# Designing an antibody against a Bacteroidota monooxygenase

The target is an antibiotic biosynthesis monooxygenase from Bacteroidota.

Target sequence: MIRIVKMTFKTEMIDQFIEVFEGAKPKIEALPGCSKVDLIQEINDPRIIMTQSIWESPEALEEYRHSELFKSTWAKTKILFDDKPQAWSLEKIR

Starting antibody Fv, with the heavy chain (HC) and light chain (LC) each numbered sequentially: VH: QVQLVQSGAEVKKPGASVKVSCKAFGYTFTEYDMHWVRQAPGQGLEWVGWINPLIGKTNYAQKFQGRVTMTRDTSISTAYMELSRLRSDDTAVYYCARYDPDDEDHQIWGQGTMVTVSS VL: DIQMTQSPSSVSASVGDRVTIACRASESIYGNLNWYQQRPGKAPQLLIYANYLLASGVPSRFSGSGSGTDFTLTINSLQPEDFATYYCQQDYDLPFTFGGGTKLEIK

The binding outcomes below are computed from predicted structures, and nothing here is measured.

1. HC D102Y together with LC L94Y, compared with the starting antibody, is predicted to enhance affinity for the target. In CDR-H3, the aspartate forms salt bridges with target R3 and R65 and rests against F70 and W74. Tyrosine gives up the bridges, keeps the aromatic neighbors and lies against target R3, V5 and A87, while HC P101 gains packing with W74. In CDR-L3, the leucine only grazes target K71, whereas tyrosine settles against it. Broader packing may explain the gain, but neither change can be credited alone. This design becomes the baseline.

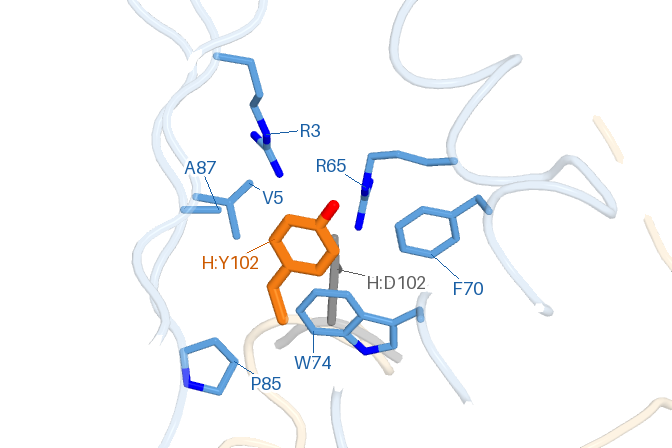
HC D102Y with target R3, R65, F70 and W74, showing the old side chain in gray, the new one in orange and target residues in blue. The close-ups each come from a single predicted structure, whose polar contacts are dashed; the discussion ignores those that don't recur across predictions.

2. With LC Y30E, the antibody's predicted grip on the target tightens. This CDR-L1 position is at the rim of the interface, where tyrosine brushes target I79 and glutamate brushes both I79 and K76. No salt bridge appears, so the contacts explain little, though a negative charge near the lysine could offer some longer-range attraction. The change is carried into the baseline.

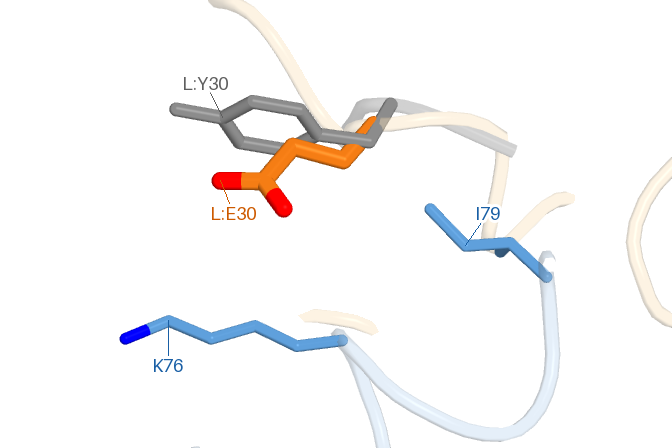
LC Y30E beside target K76 and I79.

3. The variant with LC N32H and LC Y92W is predicted to be a weaker binder than the baseline. In CDR-L1, the asparagine lies against target A75 and K78 and hydrogen-bonds to both. Histidine keeps the bond to the A75 backbone but trades K78 for packing with I79. In CDR-L3, tryptophan meets target A75 as the tyrosine does, while nearby LC Y94 loses its hold on K71. The lost lysine contacts are a plausible cost, though either change could be responsible. Both are dropped.

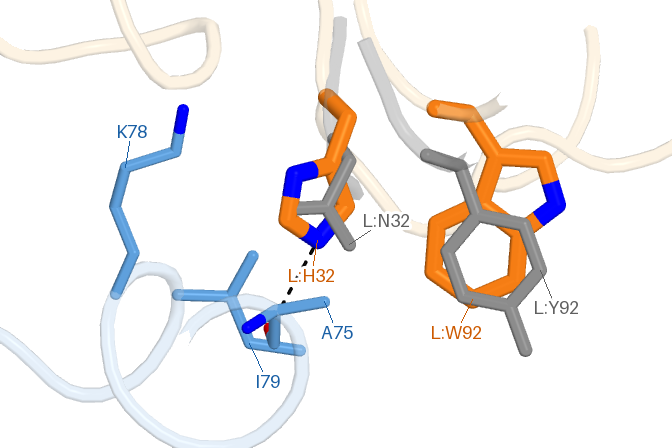
LC N32H and LC Y92W with target A75, K78 and I79.

4. LC E30S combined with LC D91W is predicted to reduce affinity sharply from the baseline. LC D91, in CDR-L3, forms a salt bridge with target K78, and the bulky, neutral tryptophan hardly engages that lysine. Serine at LC 30 still skims target I79 but no longer reaches K76. A new hydrogen bond from LC S56 to target K84 does not make up the difference. The broken bridge is the likeliest cause, although both changes remove an acid near a lysine.

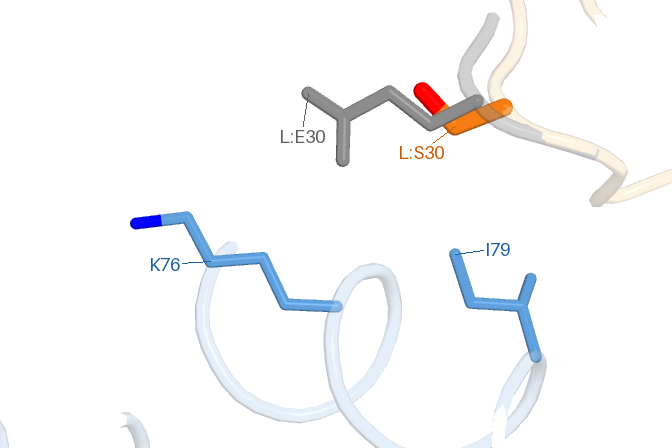
LC E30S near target K76 and I79.

5. The modelled grip of the variant with HC W50Q and HC D105Y loosens. In CDR-H2, the tryptophan presses against target H66, which glutamine scarcely reaches, and HC K57 also loses its hydrogen bond to the H66 backbone. In CDR-H3, tyrosine replaces the aspartate's salt bridge to target K84 with simple packing. This design alone cannot say which site is responsible, and the baseline stays.

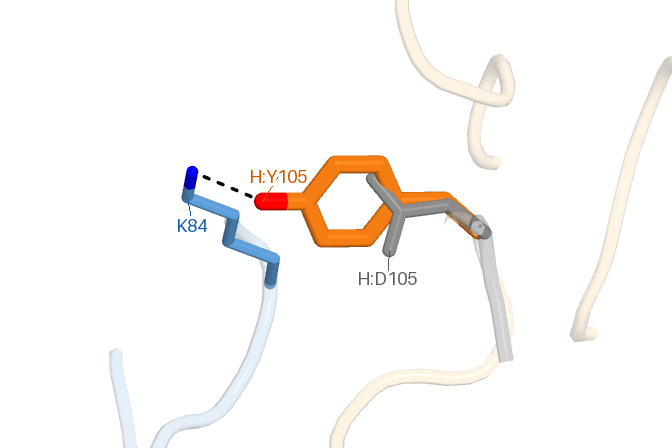
HC D105Y next to target K84.

6. The HC D103L variant is about the same as the baseline in predicted binding. This CDR-H3 aspartate has no consistent partner on the target. Leucine finds target Q86, and LC S56 picks up a hydrogen bond to K84, but the extra contacts bring no clear benefit. The aspartate is retained.

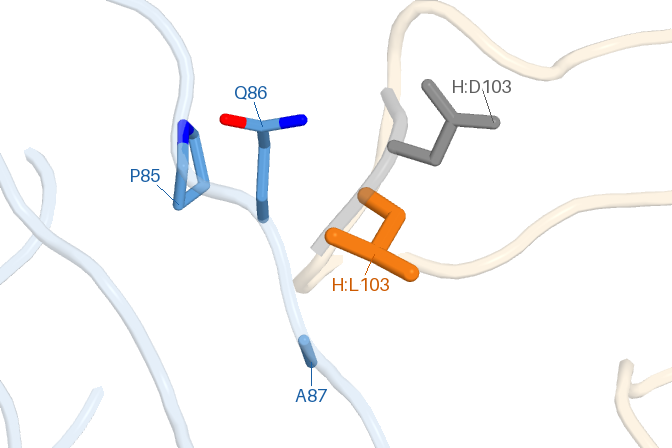
HC D103L with target P85, Q86 and A87.

7. LC Y52W is expected to lower affinity relative to the baseline. The CDR-L2 tyrosine sits against target K10 and I79 and hydrogen-bonds to the backbone of I79 and F81. Tryptophan keeps K10 and reaches D82, but those bonds disappear. A tyrosine hydroxyl can both donate and accept a hydrogen bond, which probably suits this stretch of backbone better than a larger ring does.

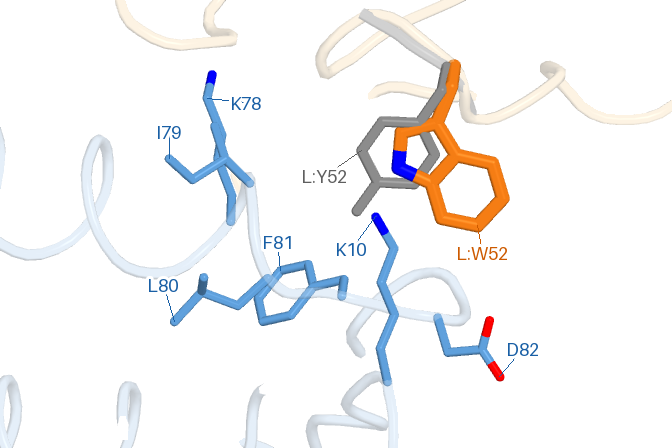
LC Y52W among target K10, I79, F81 and D82.

8. With HC K57S, the computed hold on the target slackens. The CDR-H2 lysine runs along target H66 and hydrogen-bonds to its backbone, while serine makes no lasting contact. Serine can form hydrogen bonds too, so the likely problem is that it is too short to span the gap.

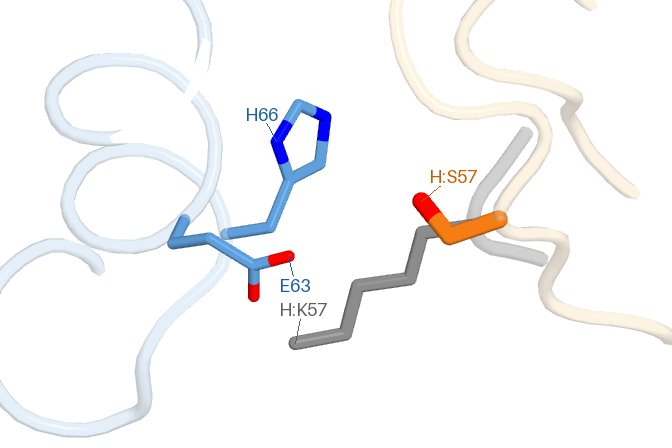
HC K57S near target E63 and H66.

9. The LC G31W variant is predicted to be a far weaker binder than the baseline. The CDR-L1 glycine lies just within reach of target I79. The tryptophan cannot be placed with confidence, so there are no reliable new contacts to interpret. There may be no room for so large a ring, or the loop may need a backbone shape that glycine adopts most easily.

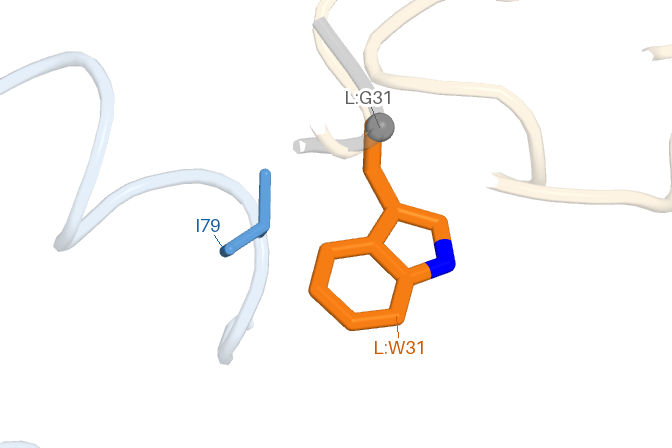
LC G31W and target I79.

10. HC I55V, set against the baseline, is predicted to reduce affinity. The CDR-H2 isoleucine spreads across E59, E62 and E63 on a target helix, but valine, one carbon smaller, keeps only E59. HC K57 also loses its bond to the backbone of target H66. Glutamates have nonpolar stems beneath their charged tips, and isoleucine appears to cover these more fully.

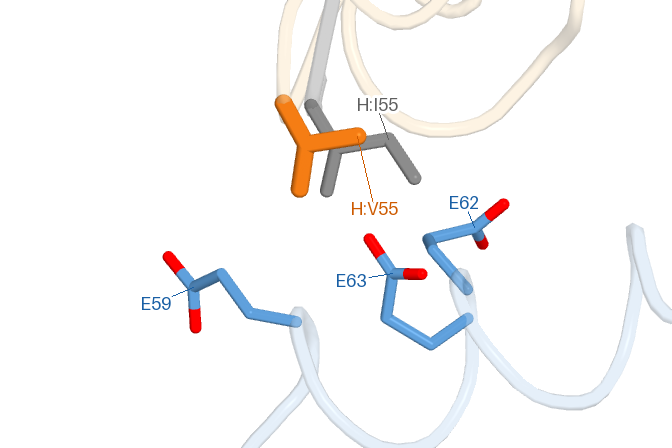
HC I55V facing target E59, E62 and E63.

11. The predicted grip of the HC L54A variant loosens. This neighboring CDR-H2 leucine covers target P58, E59 and E62 on the same helix, whereas alanine manages only a glancing contact with E62. As at HC 55, trimming a hydrophobic side chain seems to remove useful packing, even on an acidic surface.

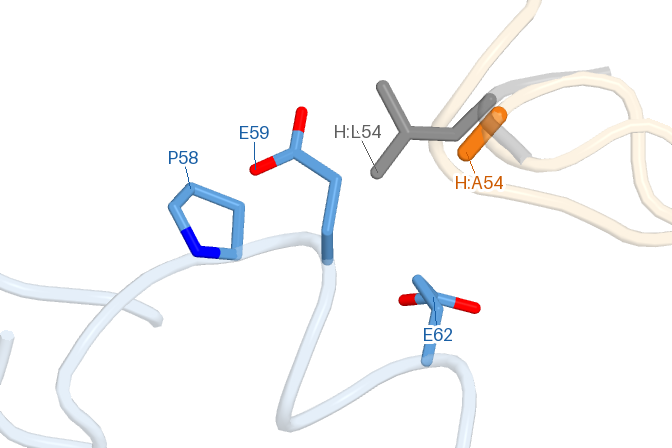
HC L54A beside target P58, E59 and E62.

12. The variant with HC W50Q alone is a much weaker binder than the baseline in the predictions. Glutamine again gives up most of the tryptophan's contact with target H66, and a new hydrogen bond from HC N52 to that histidine does not compensate. LC D93 also ends up near target E68, where the like charges may repel. The broad aromatic ring therefore looks important. The loss is milder in design 5, which hints that HC D105Y softens it there, though that change is not tested alone.

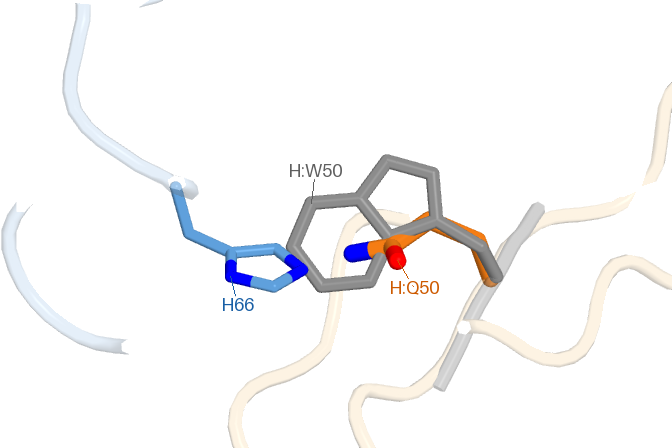
HC W50Q next to target H66.

13. HC D33E paired with HC N52I is predicted to bring affinity below the baseline. In CDR-H1, glutamate keeps the aspartate's hydrogen bond and packing with target H66 and avoids its close approach to the like-charged E62. In CDR-H2, isoleucine still meets H66 but cannot make the asparagine's hydrogen bond to E62. Elsewhere, HC K57 stops packing against H66, and LC D93 loses a salt bridge to target K71 as LC D91 gains a backbone hydrogen bond to it. The losses apparently outweigh the gains, but cannot be assigned to either change.

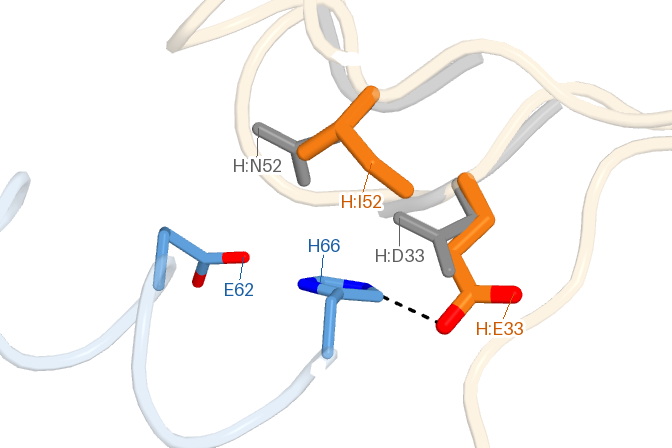
HC D33E and HC N52I with target E62 and H66.

14. With LC G31L, the modelled grip loosens greatly. Leucine packs against target I79, which glycine only skirts, but LC N32 loses its hydrogen bond to the backbone of target A75, and LC Y92 loses its packing there. Together with the tryptophan result, this suggests that bulk at LC 31 disturbs the fit of the surrounding loops.

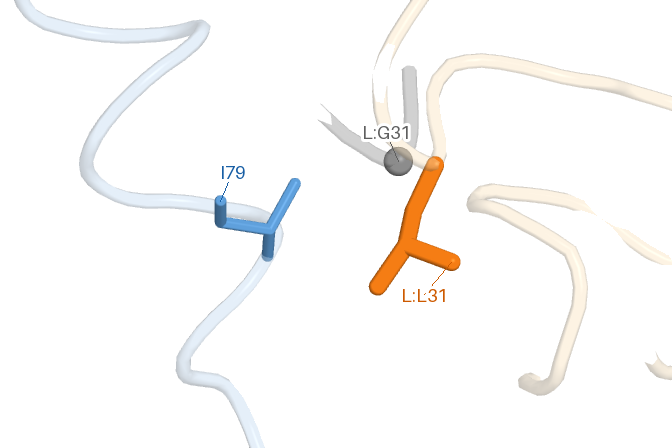
LC G31L beside target I79.

15. The variant with LC S56K and LC Y92M is predicted to bind about as well as the baseline. In CDR-L2, the serine lightly touches target K84, and lysine finds no stable partner. Methionine at LC 92 exchanges the tyrosine's packing against target A75 for a faint contact with K71. Both positions seem fairly tolerant, unless the effects cancel, and neither change is kept.

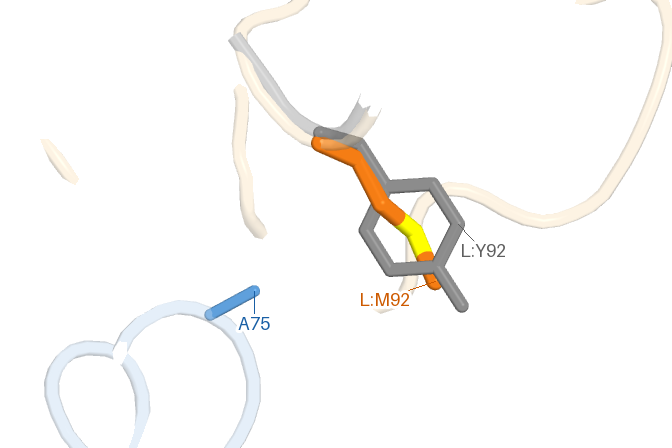
LC Y92M near target A75.

16. HC N52H with LC Y49D is expected to reduce affinity compared with the baseline. Histidine keeps the asparagine's hydrogen bond to target E62 and its contact with H66. It also leans on E62, while HC L54 loses that packing and HC D33 is no longer close to that charge. In the LC framework, aspartate gives up the tyrosine's light contact with target K84. LC Y52, L53 and L54 gain contacts with target F81, D83 and K84, respectively, so the contacts do not readily explain the decline.

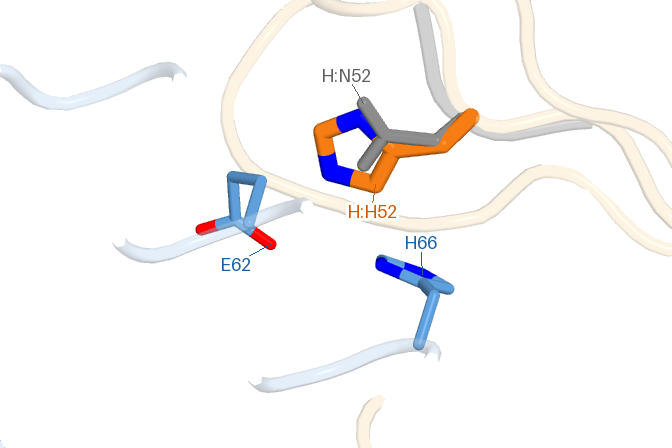
HC N52H with target E62 and H66.

17. The predicted grip of the LC S56F variant neither tightens nor loosens appreciably. Serine's marginal contact with target K84 disappears, and phenylalanine gains nothing steady in return. This agrees with the lysine in design 15 and suggests that the position contributes little to this baseline, which is still design 2.

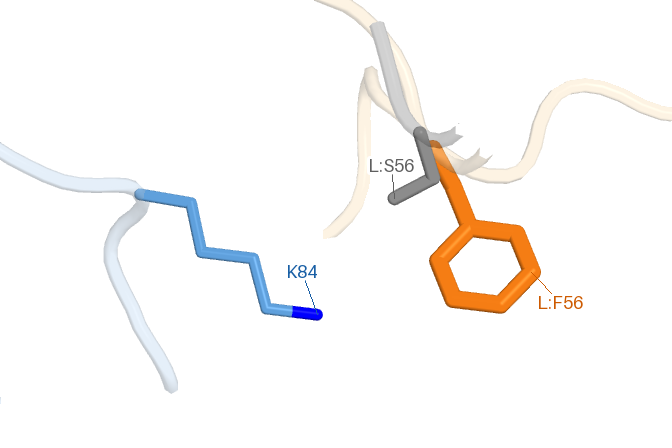
LC S56F and target K84.

18. The HC Y102E variant is predicted to be a far stronger binder than the baseline. Here the tyrosine lies against target V5, R65, F70, W74 and A87. Glutamate keeps F70 and W74 and forms salt bridges with R3 and R65. LC S56 gains a hydrogen bond to target K84, while HC N52 loses its bond to E62 and HC P101 its packing against W74. Pairing with the arginines appears to be worth more than the ring's wider coverage. The starting aspartate makes the same bridges, so the gain in design 1 may come from LC L94Y, or glutamate's extra length may give a better geometry than aspartate. The change is kept.

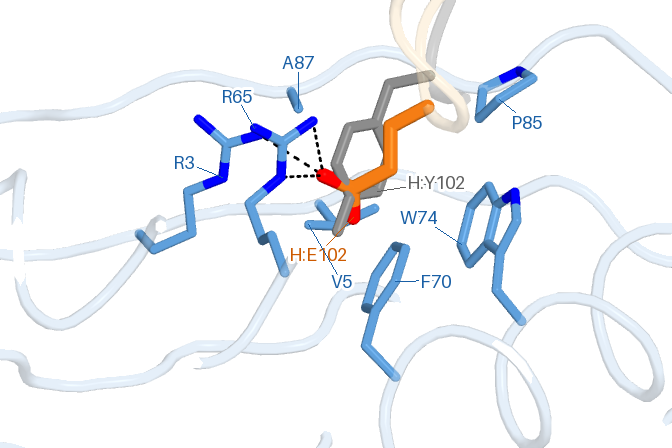
HC Y102E among target R3, V5, R65, F70 and W74.

Design 18 is the best overall. It differs from the start by HC D102E, LC Y30E and LC L94Y, and it is predicted to bind far better, with a confidently modelled interface.

Final sequence: VH: QVQLVQSGAEVKKPGASVKVSCKAFGYTFTEYDMHWVRQAPGQGLEWVGWINPLIGKTNYAQKFQGRVTMTRDTSISTAYMELSRLRSDDTAVYYCARYDPEDEDHQIWGQGTMVTVSS VL: DIQMTQSPSSVSASVGDRVTIACRASESIEGNLNWYQQRPGKAPQLLIYANYLLASGVPSRFSGSGSGTDFTLTINSLQPEDFATYYCQQDYDYPFTFGGGTKLEIK

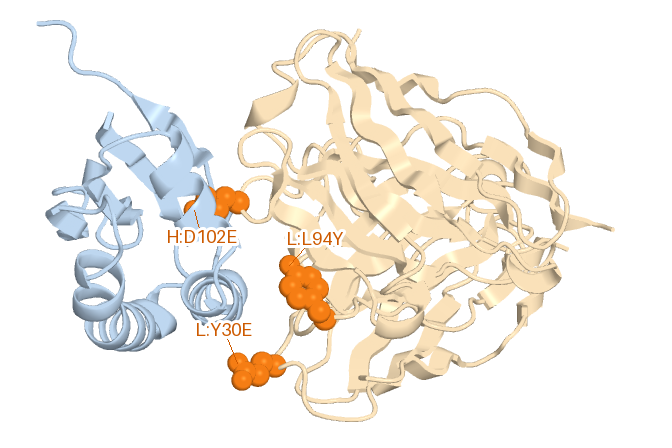
The whole final complex, with the target in pale blue, the antibody in pale orange and the side chains that differ from the start as orange spheres.

Against this target, the predictions favor acidic side chains that reach its basic residues. The clearest case is glutamate at HC 102, which pairs with target R3 and R65 while lying against F70 and W74. In the final model, HC D100 also bridges to R65, HC E104 and LC D91 to K78, HC D105 to K84, and LC D93 to K71, though none of these is changed in isolation. Glutamate is preferred to tyrosine at LC 30, and tyrosine at LC 94 may help by packing against target K71.

Along the helical stretch from target P58 to H66, the predictions favor size and reach in CDR-H2. That means tryptophan at HC 50 and lysine at HC 57 against the histidine, with leucine at HC 54 and isoleucine at HC 55 across the glutamates. On the light chain, they favor tyrosine at LC 52 for bonding to the target backbone, glycine at LC 31 and, less certainly, asparagine at LC 32.

They argue against shrinking those CDR-H2 side chains, adding bulk at LC 31, or stripping the acids near target K76 and K78. HC 103 and LC 56 tolerate the replacements tried, but offer no predicted gain from them.